The target is the ribosomal processing cysteine protease Prp, from Bacillota.

Target sequence: MTKVEFFQDKKSNILGYIIDGHTGYDEYGKDIVCAAVSVLAQTGVISLQRNLKLENLTCVIKDGYIQVELPKKINDDDFKNAQIVLKTVLVGIESIMESYSGYITLKYREV

Starting antibody Fv, numbered sequentially along each chain: VH: QVQLVQSGAEVKKPGSSVKVSCKASGGFFLFAIISWVRQAPGQGLEWMGGIILVLRKPNYAQKFQGRVTITADESTSTAYMELSSLRSEDTAVYYCARQFIFPRRGSFWGQGTLVTVSS VL: DIQMTQSPSSLSASVGDRVTITCRASQSVRSSLNWYQQKPGKAPKLLIYAASKLASGVPSRFSGSGSGTDFTLTISSLQPEDFATYYCQQTYSNPDTFGQGTKVEIK

The two are predicted to dock like this:
Amino acid sequence: MTKVEFFQDKKSNILGYIIDGHTGYDEYGKDIVCAAVSVLAQTGVISLQRNLKLENLTCVIKDGYIQVELPKKINDDDFKNAQIVLKTVLVGIESIMESYSGYITLKYREV
Amino acid sequence: QVQLVQSGAEVKKPGSSVKVSCKASGGFFLFAIISWVRQAPGQGLEWMGGIILVLRKPNYAQKFQGRVTITADESTSTAYMELSSLRSEDTAVYYCARQFIFPRRGSFWGQGTLVTVSS
Amino acid sequence: DIQMTQSPSSLSASVGDRVTITCRASQSVRSSLNWYQQKPGKAPKLLIYAASKLASGVPSRFSGSGSGTDFTLTISSLQPEDFATYYCQQTYSNPDTFGQGTKVEIK
């Protein structure tokens, strides 16, 4: 089971996410869901880093794990654009869950 | 299917540099980690470093810090490892390997590149 | 750096034998441990990932177990094609260190 966690502020803005594939037991056929989640999460990182050119992202990528967080010092325009990217990743995760809900755990954390 | 093809064998003099290429085909180059591992004659495997392609971020083993540079050209799906200030003990087969971050099932290796350092 | 120690360094066994190779990490690597097979003149081939999961196309006679610091590769019924050197590798923390290898010889 793949664990997905989004970080939010009090206004429901998204501040980052963690994807952790180390949780639970693998079952046959889960590779498609893992691949879809991985592509979404990594595309989010590419968009924040390369399209928006955010330089001070917290990014941890390793075997079975992806973490990205927006920098604390971020101007309003970059923050607004980052919300489009991060919400797009969230919509993608939710869409996968409609057909594969037993394969993904989605949680939110207020920070 | 994923294939990694490395550049050919090289003979180098001490003090020089070598740059080995690793061309990937099949799969999504950008969504992987490319690692470099060497094996001296009769010895085990030694991780030298790697590059997280999404981040364009290389990481190096402390032993090679300052002598190794790992880069990638995304337009050609090719990773490079350059080792400078070569010594005779750098004689080894140099492998590139590709890992997917998710799913974690795959690790694909190039055929290896023999680098011989002799005077 | 996390040190990986394999045991034994070599062994001899007959076709059909059960073979067990162990790997110990100097600190916890959770389940981020791979097993590779390498034959002379060839690149390593992934057998086991995430400590216990069988890689694509690998025969079911290979299995892995363990977590934390102690890991085991088992070949349930040794075949002639299993003559090779076997390596563990941790991928929990850079550098992604390998064990020193275990050479398996067929009698």
């Amino acid at each position: 089971m793949t664990k997905v966690e989004f970080f939010q502020d009090k206004k429901s803005n998204i501040l980052g996410y963690i994807i952790d594939g180390h949780t639970g037991y693998d079952e046959y056929g889960k590779d498609i869901v893992c691949a879809a989640v991985s592509v979404l999460a990594q595309t989010g990182v590419i968009s924040l880093q390369r399209n928006l050119k955010l330089e001070n992202l917290t990014c941890v990528i390793k075997d079975g794990y992806i973490q990205v967080e927006l920098p604390k010092k971020i101007n309003d325009d970059d923050f607004k654009n980052a919300q489009i990217v991060l919400k797009t990743v969230l919509v993608g995760i939710e869409s996968i869950m409609e057909s594969y809900s037993g394969y993904i755990t989605l949680k939110y954390r207020e920070v | 299917q994923v294939q990694l093809v490395q550049s050919g064998a090289e003979v180098k003099k001490p003090g020089s540099s070598v740059k080995v290429s690793c061309k990937a085909s099949g799969g999504f180059f950008l969504f992987a980690i490319i690692s470099w591992v060497r094996q001296a004659p009769g010895q085990g495997l030694e991780w030298m470093g790697g590059i997280i392609l999404v981040l364009r971020k290389p990481n190096y083993a402390q032993k090679f810090q300052g002598r190794v540079t790992i880069t990638a050209d995304e337009s050609t799906s090719t990773a490079y490892m350059e080792l400078s200030s070569l010594r005779s003990e750098d004689t080894a087969v140099y492998y590139c390997a590709r890992q997917f971050i998710f799913p974690r099932r795959g690790s694909f290796w190039g055929q290896g590149t023999l680098v011989t350092v002799s005077s | 750096d996390i040190q990986m120690t394999q045991s034994p360094s070599s062994l001899s066994a007959s076709v059909g034998d059960r073979v067990t190779i162990t790997c110990r990490a100097s600190q916890s690597v959770r389940s981020s441990l791979n097993w590779y097979q390498q034959k002379p003149g060839k690149a390593p081939k992934l057998l086991i990932y995430a400590a216990s999961k069988l890689a694509s196309g690998v025969p079911s006679r290979f299995s892995g177990s363990g977590s934390g610091t102690d890991f085991t590769l088992t070949i349930s019924s040794l075949q002639p094609e299993d003559f090779a050197t076997y390596y563990c590798q941790q991928t929990y923390s850079n550098p992604d260190t390998f064990g020193q290898g275990t050479k398996v010889e067929i009698k």

All structures and binding effects here are model predictions, so experiments might show something different.

## Design 1: heavy 31 and 103

Could heavy F31Y/P103I weaken the interaction with the target? Unlikely; it is predicted to stay similar, so the starting design remains the parent.

In CDR-H1, heavy F31 rests against target V39, Q42 and I46. Tyrosine keeps these contacts and adds a hydrogen bond to target T43. In CDR-H3, proline at heavy 103 touches target D31 and A35, whereas isoleucine touches C34 and A35. Heavy I101 also reaches target Q42. The extra contacts bring no evident net gain.

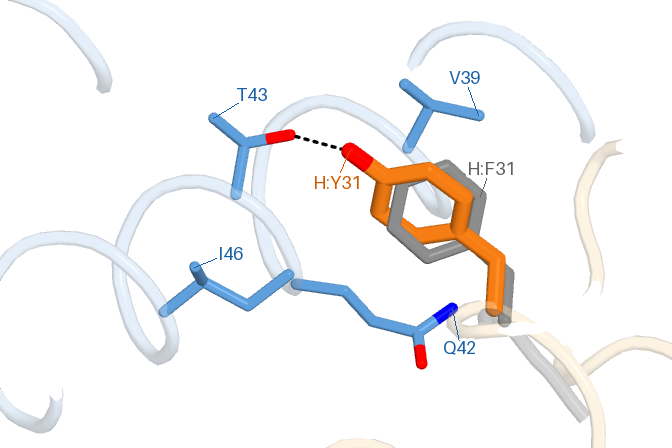
Heavy F31Y beside target V39, Q42, T43 and I46, with the old side chain gray, the new one orange and target residues blue. In every panel, a dashed line is a polar contact in that particular model; some don't hold up in repeat predictions, and the text doesn't count them.

## Design 2: heavy 99 and 103

True or false: relative to the parent, heavy Q99L/P103H would favor binding. True, according to the prediction, and this design becomes the parent.

Heavy Q99 in CDR-H3 has no steady partner, but leucine lies against target D63. Histidine at heavy 103 gives up the proline's contacts with target D31 and A35. Elsewhere, heavy F31 gains a backbone hydrogen bond with target Q42, while heavy V54 loses target I61. The leucine's packing may outweigh the losses, though neither mutation is tested alone.

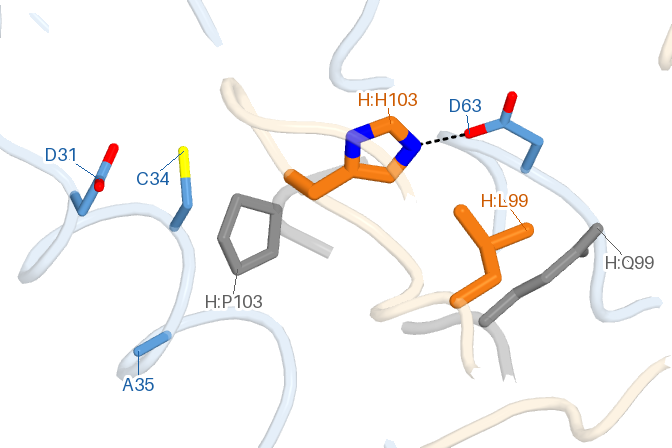
Heavy Q99L/P103H with target D31, C34, A35 and D63.

## Design 3: heavy 31 and 105

With heavy F31H/R105I, does the binder become less sticky toward the target? Yes, it is predicted to be far less sticky, and the parent stays.

The variant cannot be placed reliably on the target, so we have only the old contacts to reason from. Heavy F31 covers target V39, Q42 and I46, a largely nonpolar patch that may suit the more polar histidine poorly. Heavy R105 in CDR-H3 forms a salt bridge with target D31, which isoleucine cannot do. Either loss could be responsible.

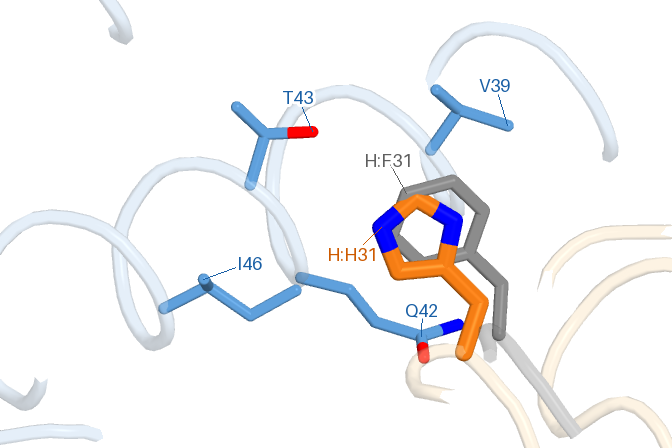
Heavy F31H with target V39, Q42, T43 and I46.

## Design 4: heavy 53 and 102

Would heavy L53F/F102Y outcompete the parent for the target? No, it is expected to lose by a wide margin, and it is dropped.

Its binding position is uncertain. In the parent, heavy L53 in CDR-H2 bonds to target R50 through its backbone, which phenylalanine could in principle also do. Heavy F102 in CDR-H3, however, is enclosed by target residues including I19, G21, C34, S38, G64 and I66. An added hydroxyl might crowd this pocket or be buried without a partner, making it the likelier culprit.

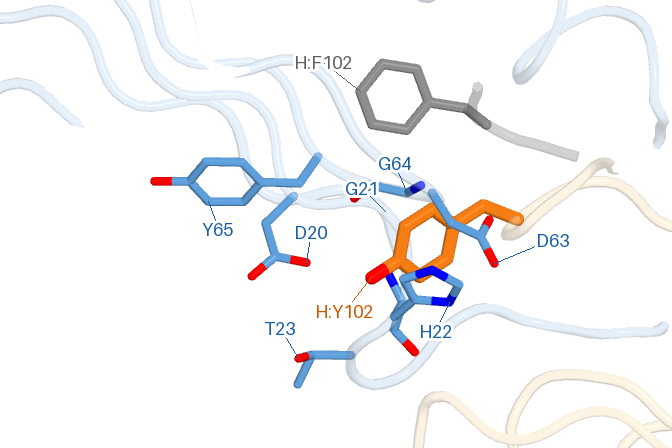
Heavy F102Y laid onto the earlier design's pose, among target residues including G21, H22, G64 and Y65.

## Design 5: heavy 54 and 104

How does heavy V54A/R104H compare with the parent in affinity? It is predicted to outperform the parent, and it takes over that role.

In CDR-H2, heavy V54 touches target Q42 and V45. Alanine touches Q42 and I46 and keeps the backbone hydrogen bond to target R50. Neither arginine nor histidine at heavy 104 in CDR-H3 has a steady partner here. Heavy I33 now meets target I61, and heavy H103 meets target C34, so the smaller side chains may let the loops settle more closely.

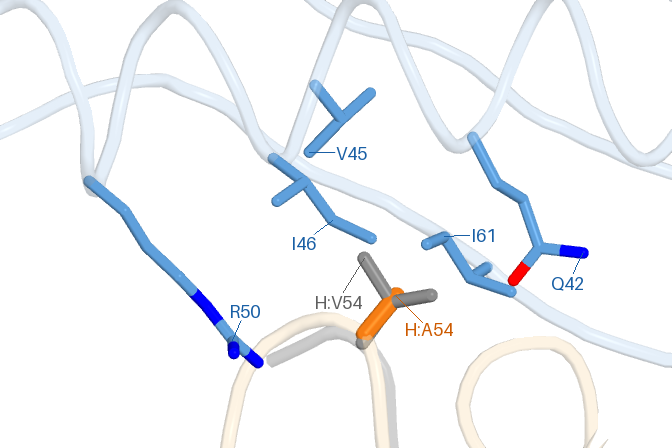
Heavy V54A with target Q42, V45, I46, R50 and I61.

## Design 6: heavy 53 and light 32

If heavy L53I and light S32T were made, would you call the result a stronger or weaker binder? Neither; its predicted binding is comparable, and the parent is kept.

Isoleucine preserves the hydrogen bond from heavy 53 to target R50, as we might expect of a backbone contact. In CDR-L1, light S32 only grazes target H22, and threonine only grazes target D63. Heavy H104 gains a hydrogen bond to target D63 while heavy I33 loses target I61, changes that may offset each other.

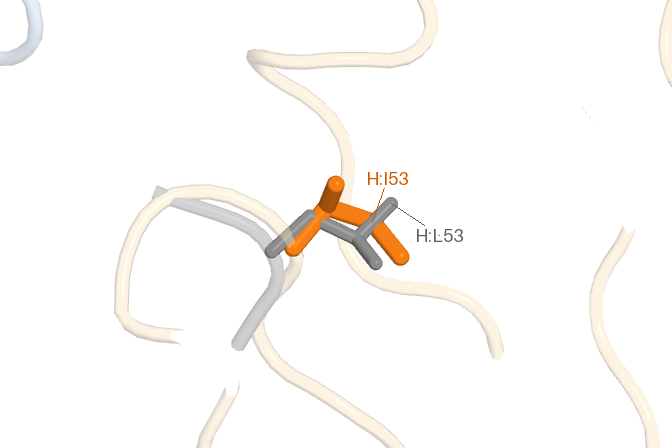
Heavy L53I, with no target residue near enough to be drawn.

## Design 7: light 30 and 92

Could light R30P/Y92L weaken the interaction? Probably not; the computed binding stays about the same, and the parent is unchanged.

Proline removes the salt bridge between light R30 in CDR-L1 and target D20. In CDR-L3, leucine at light 92 retains the backbone hydrogen bond to target K62. Meanwhile, heavy H103 gains a hydrogen bond to target D31. Either the salt bridge is worth little, as is common near solvent, or the other changes compensate.

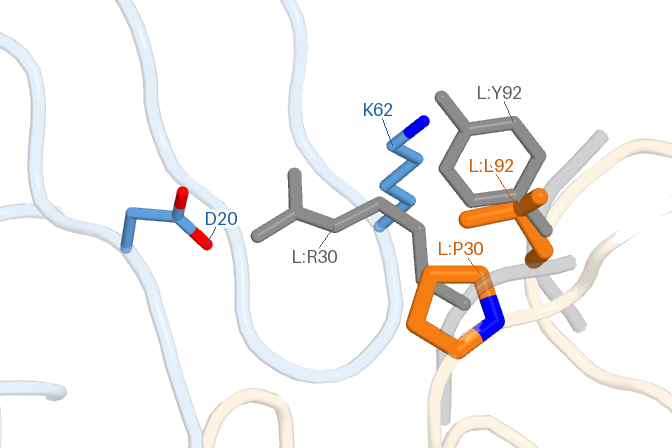
Light R30P/Y92L with target D20 and K62.

## Design 8: heavy 56 and 105

True or false: heavy R56D/R105K would favor binding relative to the parent. False; it is predicted to disfavor binding strongly, and we keep the parent.

Heavy R56 in CDR-H2 lies against target R50 despite their like charges, so aspartate looks attractive on paper. Lysine at heavy 105 keeps the charge that pairs with target D31. Yet no dependable binding arrangement emerges. Perhaps the short aspartate sacrifices useful packing, or lysine cannot reproduce arginine's reach and hydrogen bonding. Charge alone does not explain the result.

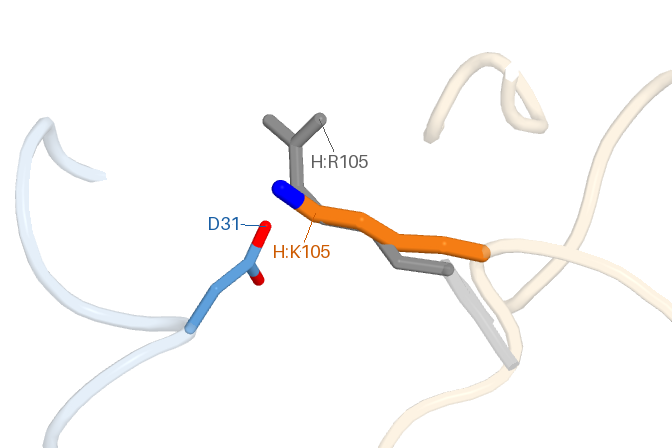
Heavy R105K with target D31.

## Design 9: heavy 31 and 100

Can you tell me whether heavy F31L/F100L makes the binder less sticky? It does, by a large predicted margin, so neither mutation is kept.

The model cannot settle on a placement. Leucine is still hydrophobic, but it may not span target V39, Q42 and I46 as the flat ring of heavy F31 does. Heavy F100 has no steady target contact in this parent, although it could support the shape of CDR-H3.

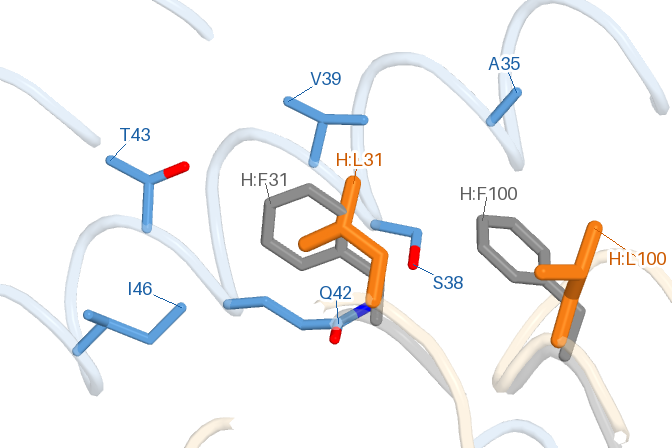
Heavy F31L/F100L with target A35, S38, V39, Q42, T43 and I46.

## Design 10: heavy 55 and light 91

Would heavy L55N with light T91K outcompete the parent? No, the prediction is that it would lose badly, and the parent stands.

Heavy L55 in CDR-H2 makes nonpolar contacts with target C59 and I61, for which asparagine is poorly suited. Light T91 in CDR-L3 touches target D63 and hydrogen bonds to it. Lysine would complement that charge but may be too long for the space. With no trustworthy structure for the variant, both explanations remain guesses.

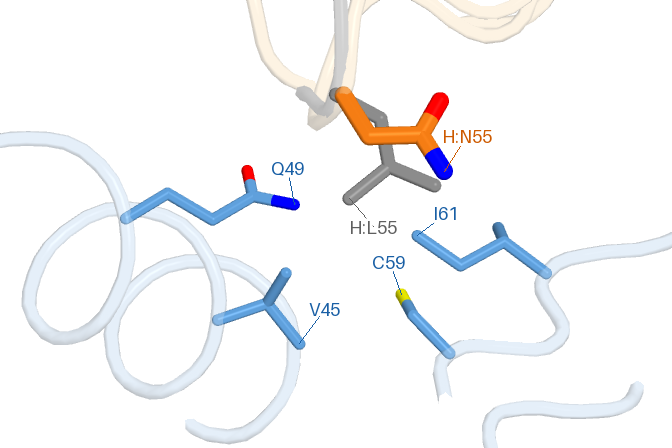
Heavy L55N with target V45, Q49, C59 and I61.

## Design 11: heavy 103 and light 94

How does the affinity of heavy H103L with light N94T compare with the parent's? It comes out ahead in the prediction, and both mutations enter the new parent.

Heavy H103 contacts target C34 and A35, while leucine lies against D31 and C34. Nearby, heavy I101 trades its backbone hydrogen bond with target G64 for one with S38 and reaches Q42. Heavy H104 bonds to target D63, and heavy F102 loses target D20. Light 94 in CDR-L3 has no steady partner before or after, so a reseated CDR-H3 is the likelier explanation, though unproven.

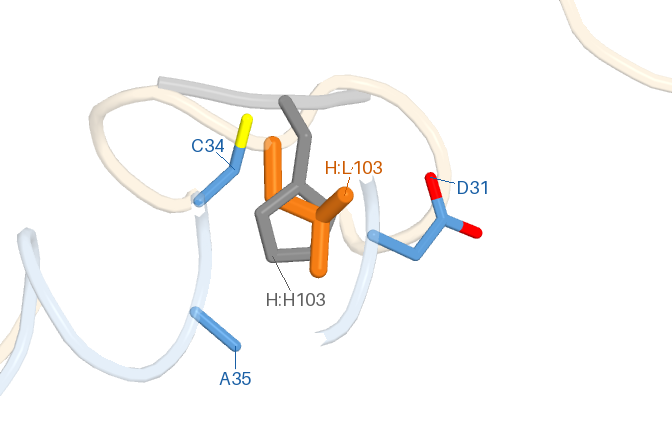
Heavy H103L with target D31, C34 and A35.

## Design 12: heavy 31 and 99

With heavy F31T/L99R, would you call the binder stronger or weaker? Much weaker, as modelled, and the parent stays.

No reliable complex is predicted. Threonine is small and polar, and probably leaves much of target V39, Q42 and I46 uncovered. Heavy L99 sits against target D63, where arginine could in principle form a salt bridge. Either the longer side chain does not fit, or any benefit is swamped by losing the ring at heavy 31.

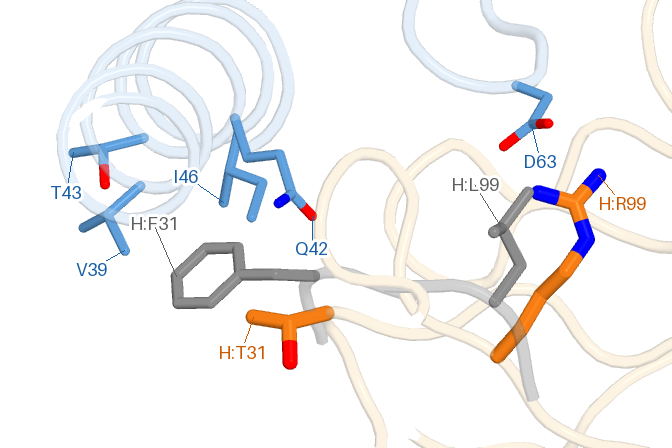
Heavy F31T/L99R with target V39, Q42, T43, I46 and D63.

## Design 13: heavy 55 and light 50

Could heavy L55Q with light A50M weaken the interaction? Yes, it is predicted to weaken it, and the pair is set aside.

Glutamine at heavy 55 still reaches target C59 and I61. In CDR-L2, methionine at light 50 turns a glancing touch on target H22 into a fuller contact. The contacts alone therefore do not explain the loss. One possibility is that a polar amide pays to shed water against a surface better matched by leucine.

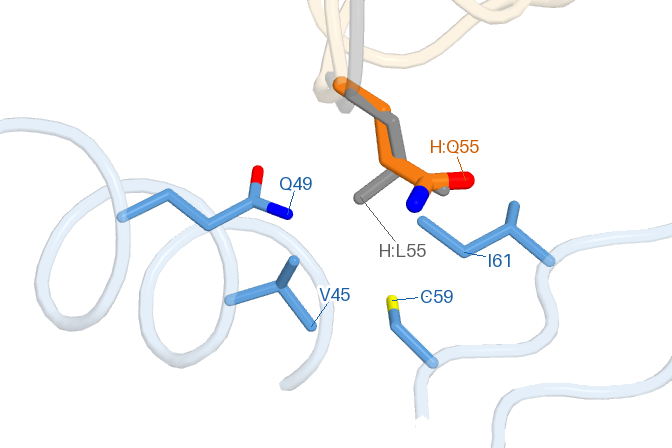
Heavy L55Q with target V45, Q49, C59 and I61.

## Design 14: heavy 55 and 99

True or false: compared with the parent, heavy L55F/L99H would favor binding. False; predicted binding is far poorer, and the parent remains.

Phenylalanine at heavy 55 keeps target I61 but leaves C59 for Q42, V45 and I46. Histidine at heavy 99 hydrogen bonds to target D63 where leucine simply rests against it. The whole binder shifts, gaining contacts along target I61 to D63 but losing the backbone bond from heavy L53 to target R50. The bulkier ring may be levering CDR-H2 out of place.

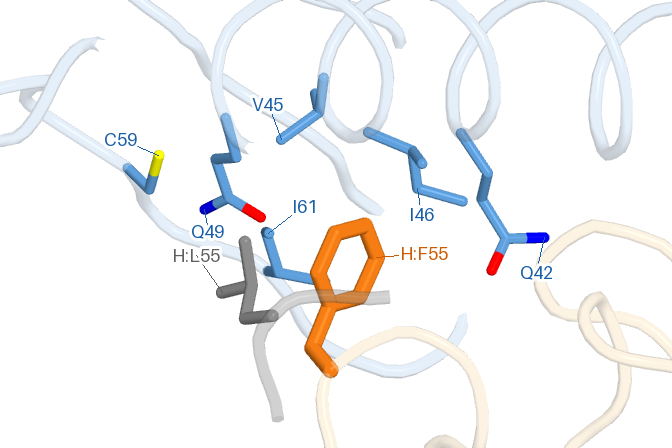
Heavy L55F with target Q42, V45, I46, Q49, C59 and I61.

## Design 15: heavy 103 and 104

Does heavy L103P/H104G leave the binder less sticky toward the target? Yes, less sticky by prediction, so it is not carried forward.

Heavy L103 lies against target D31 and C34, and heavy H104 hydrogen bonds to target D63. Their replacements merely brush target D31. Losing both the packing and the bond plausibly accounts for the decline, and a rigid proline beside a flexible glycine may also reshape the loop.

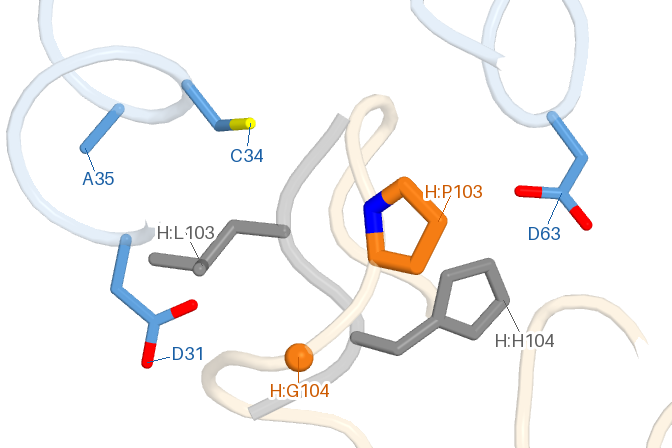
Heavy L103P/H104G with target D31, C34, A35 and D63.

## Design 16: heavy 54 and 103

Would heavy A54P/L103P outcompete the parent? No, it is expected to fall far behind, and the parent is retained.

Locally, little looks amiss. Proline at heavy 54 keeps target I46 and R50 and adds I61, while proline at heavy 103 keeps target D31 and C34 and adds A35. But heavy L99 loses target D63, heavy F100 loses target A35, and the backbone bond of heavy I101 switches from target S38 back to G64. The prolines may strain the loops, though the contacts hardly explain so large a drop.

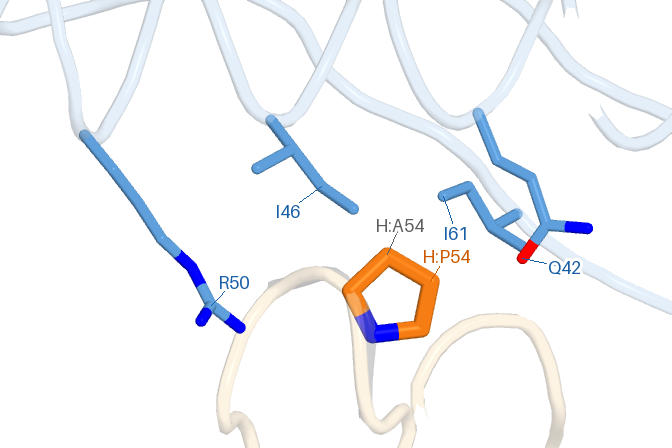
Heavy A54P with target Q42, I46, R50 and I61.

## Design 17: heavy 55 and light 91

Where does heavy L55T with light T91I stand against the parent in affinity? It falls short in the prediction and is not adopted.

Threonine at heavy 55 touches target Q49 instead of C59 and I61. Isoleucine at light 91 still meets target D63 but has no hydroxyl to bond with it. Heavy I33 also loses target K62, and heavy F102 loses target V37. Each mutation removes a chemically well-matched contact, so both may contribute.

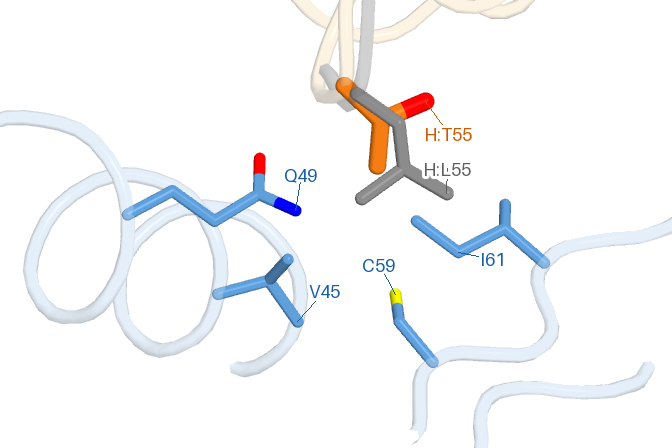
Heavy L55T with target V45, Q49, C59 and I61.

## Design 18: heavy 31 and 102

If we made heavy F31I/F102W, would the binder be stronger or weaker? Far weaker, the model predicts, and the parent holds.

The variant has no well-defined position on the target. Isoleucine removes the ring that covers target V39, Q42 and I46. Tryptophan is probably too large for the pocket around heavy F102, lined here by target I19, G21, V37, S38, G64, Y65 and I66. Staying hydrophobic seems insufficient when the shapes change.

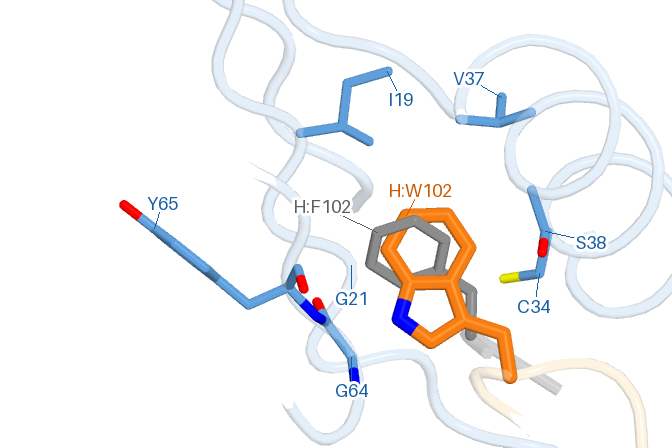
Heavy F102W with target I19, G21, C34, V37, S38, G64 and Y65.

## What does this target want from a binder?

The best design overall is design 11, which carries heavy V54A/Q99L/P103L/R104H and light N94T. It is predicted to bind far better than the start, and its interface is modelled with confidence.

Its sequence: VH: QVQLVQSGAEVKKPGSSVKVSCKASGGFFLFAIISWVRQAPGQGLEWMGGIILALRKPNYAQKFQGRVTITADESTSTAYMELSSLRSEDTAVYYCARLFIFLHRGSFWGQGTLVTVSS VL: DIQMTQSPSSLSASVGDRVTITCRASQSVRSSLNWYQQKPGKAPKLLIYAASKLASGVPSRFSGSGSGTDFTLTISSLQPEDFATYYCQQTYSTPDTFGQGTKVEIK

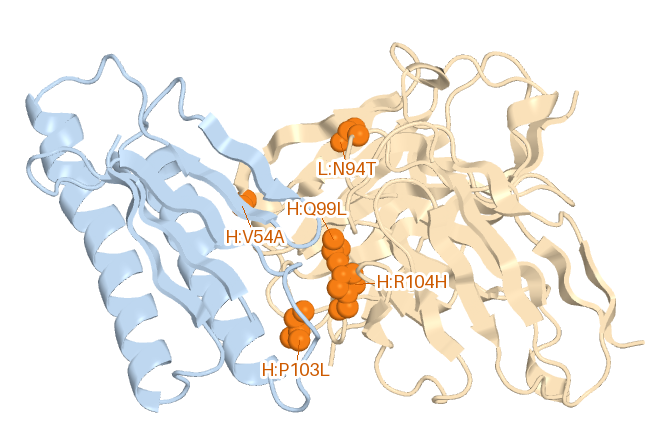
The whole final complex, with the target pale blue, the binder pale orange and the side chains that differ from the start as orange spheres.

Because the mutations come in pairs, preferences at single positions are inferences. The predictions favor a hydrophobic center of closely fitted shapes: phenylalanine at heavy 102 in the pocket around target I19, S38 and I66, phenylalanine or tyrosine at heavy 31 over target V39, Q42 and I46, and leucine at heavy 55 against target C59 and I61. Heavy F100 and I101 extend this surface. The gains come with a small alanine at heavy 54, leucines at heavy 99 and 103, and histidine at heavy 104.

Around that center, the favored design gives the target's charged residues specific partners. Target D31 pairs with heavy R105, target D63 hydrogen bonds with light T91 and heavy H104, and target R50 is held by the CDR-H2 backbone and heavy framework E74. Light 30, 32 and 92 appear more forgiving.

The predictions disfavor designs that enlarge heavy 102, give up the six-membered ring at heavy 31, make heavy 55 polar or aromatic, replace heavy R105 or light T91, or return proline to heavy 103. None of the designs that add a seemingly complementary charge improves predicted binding, which suggests preserving the fit of these side chains first.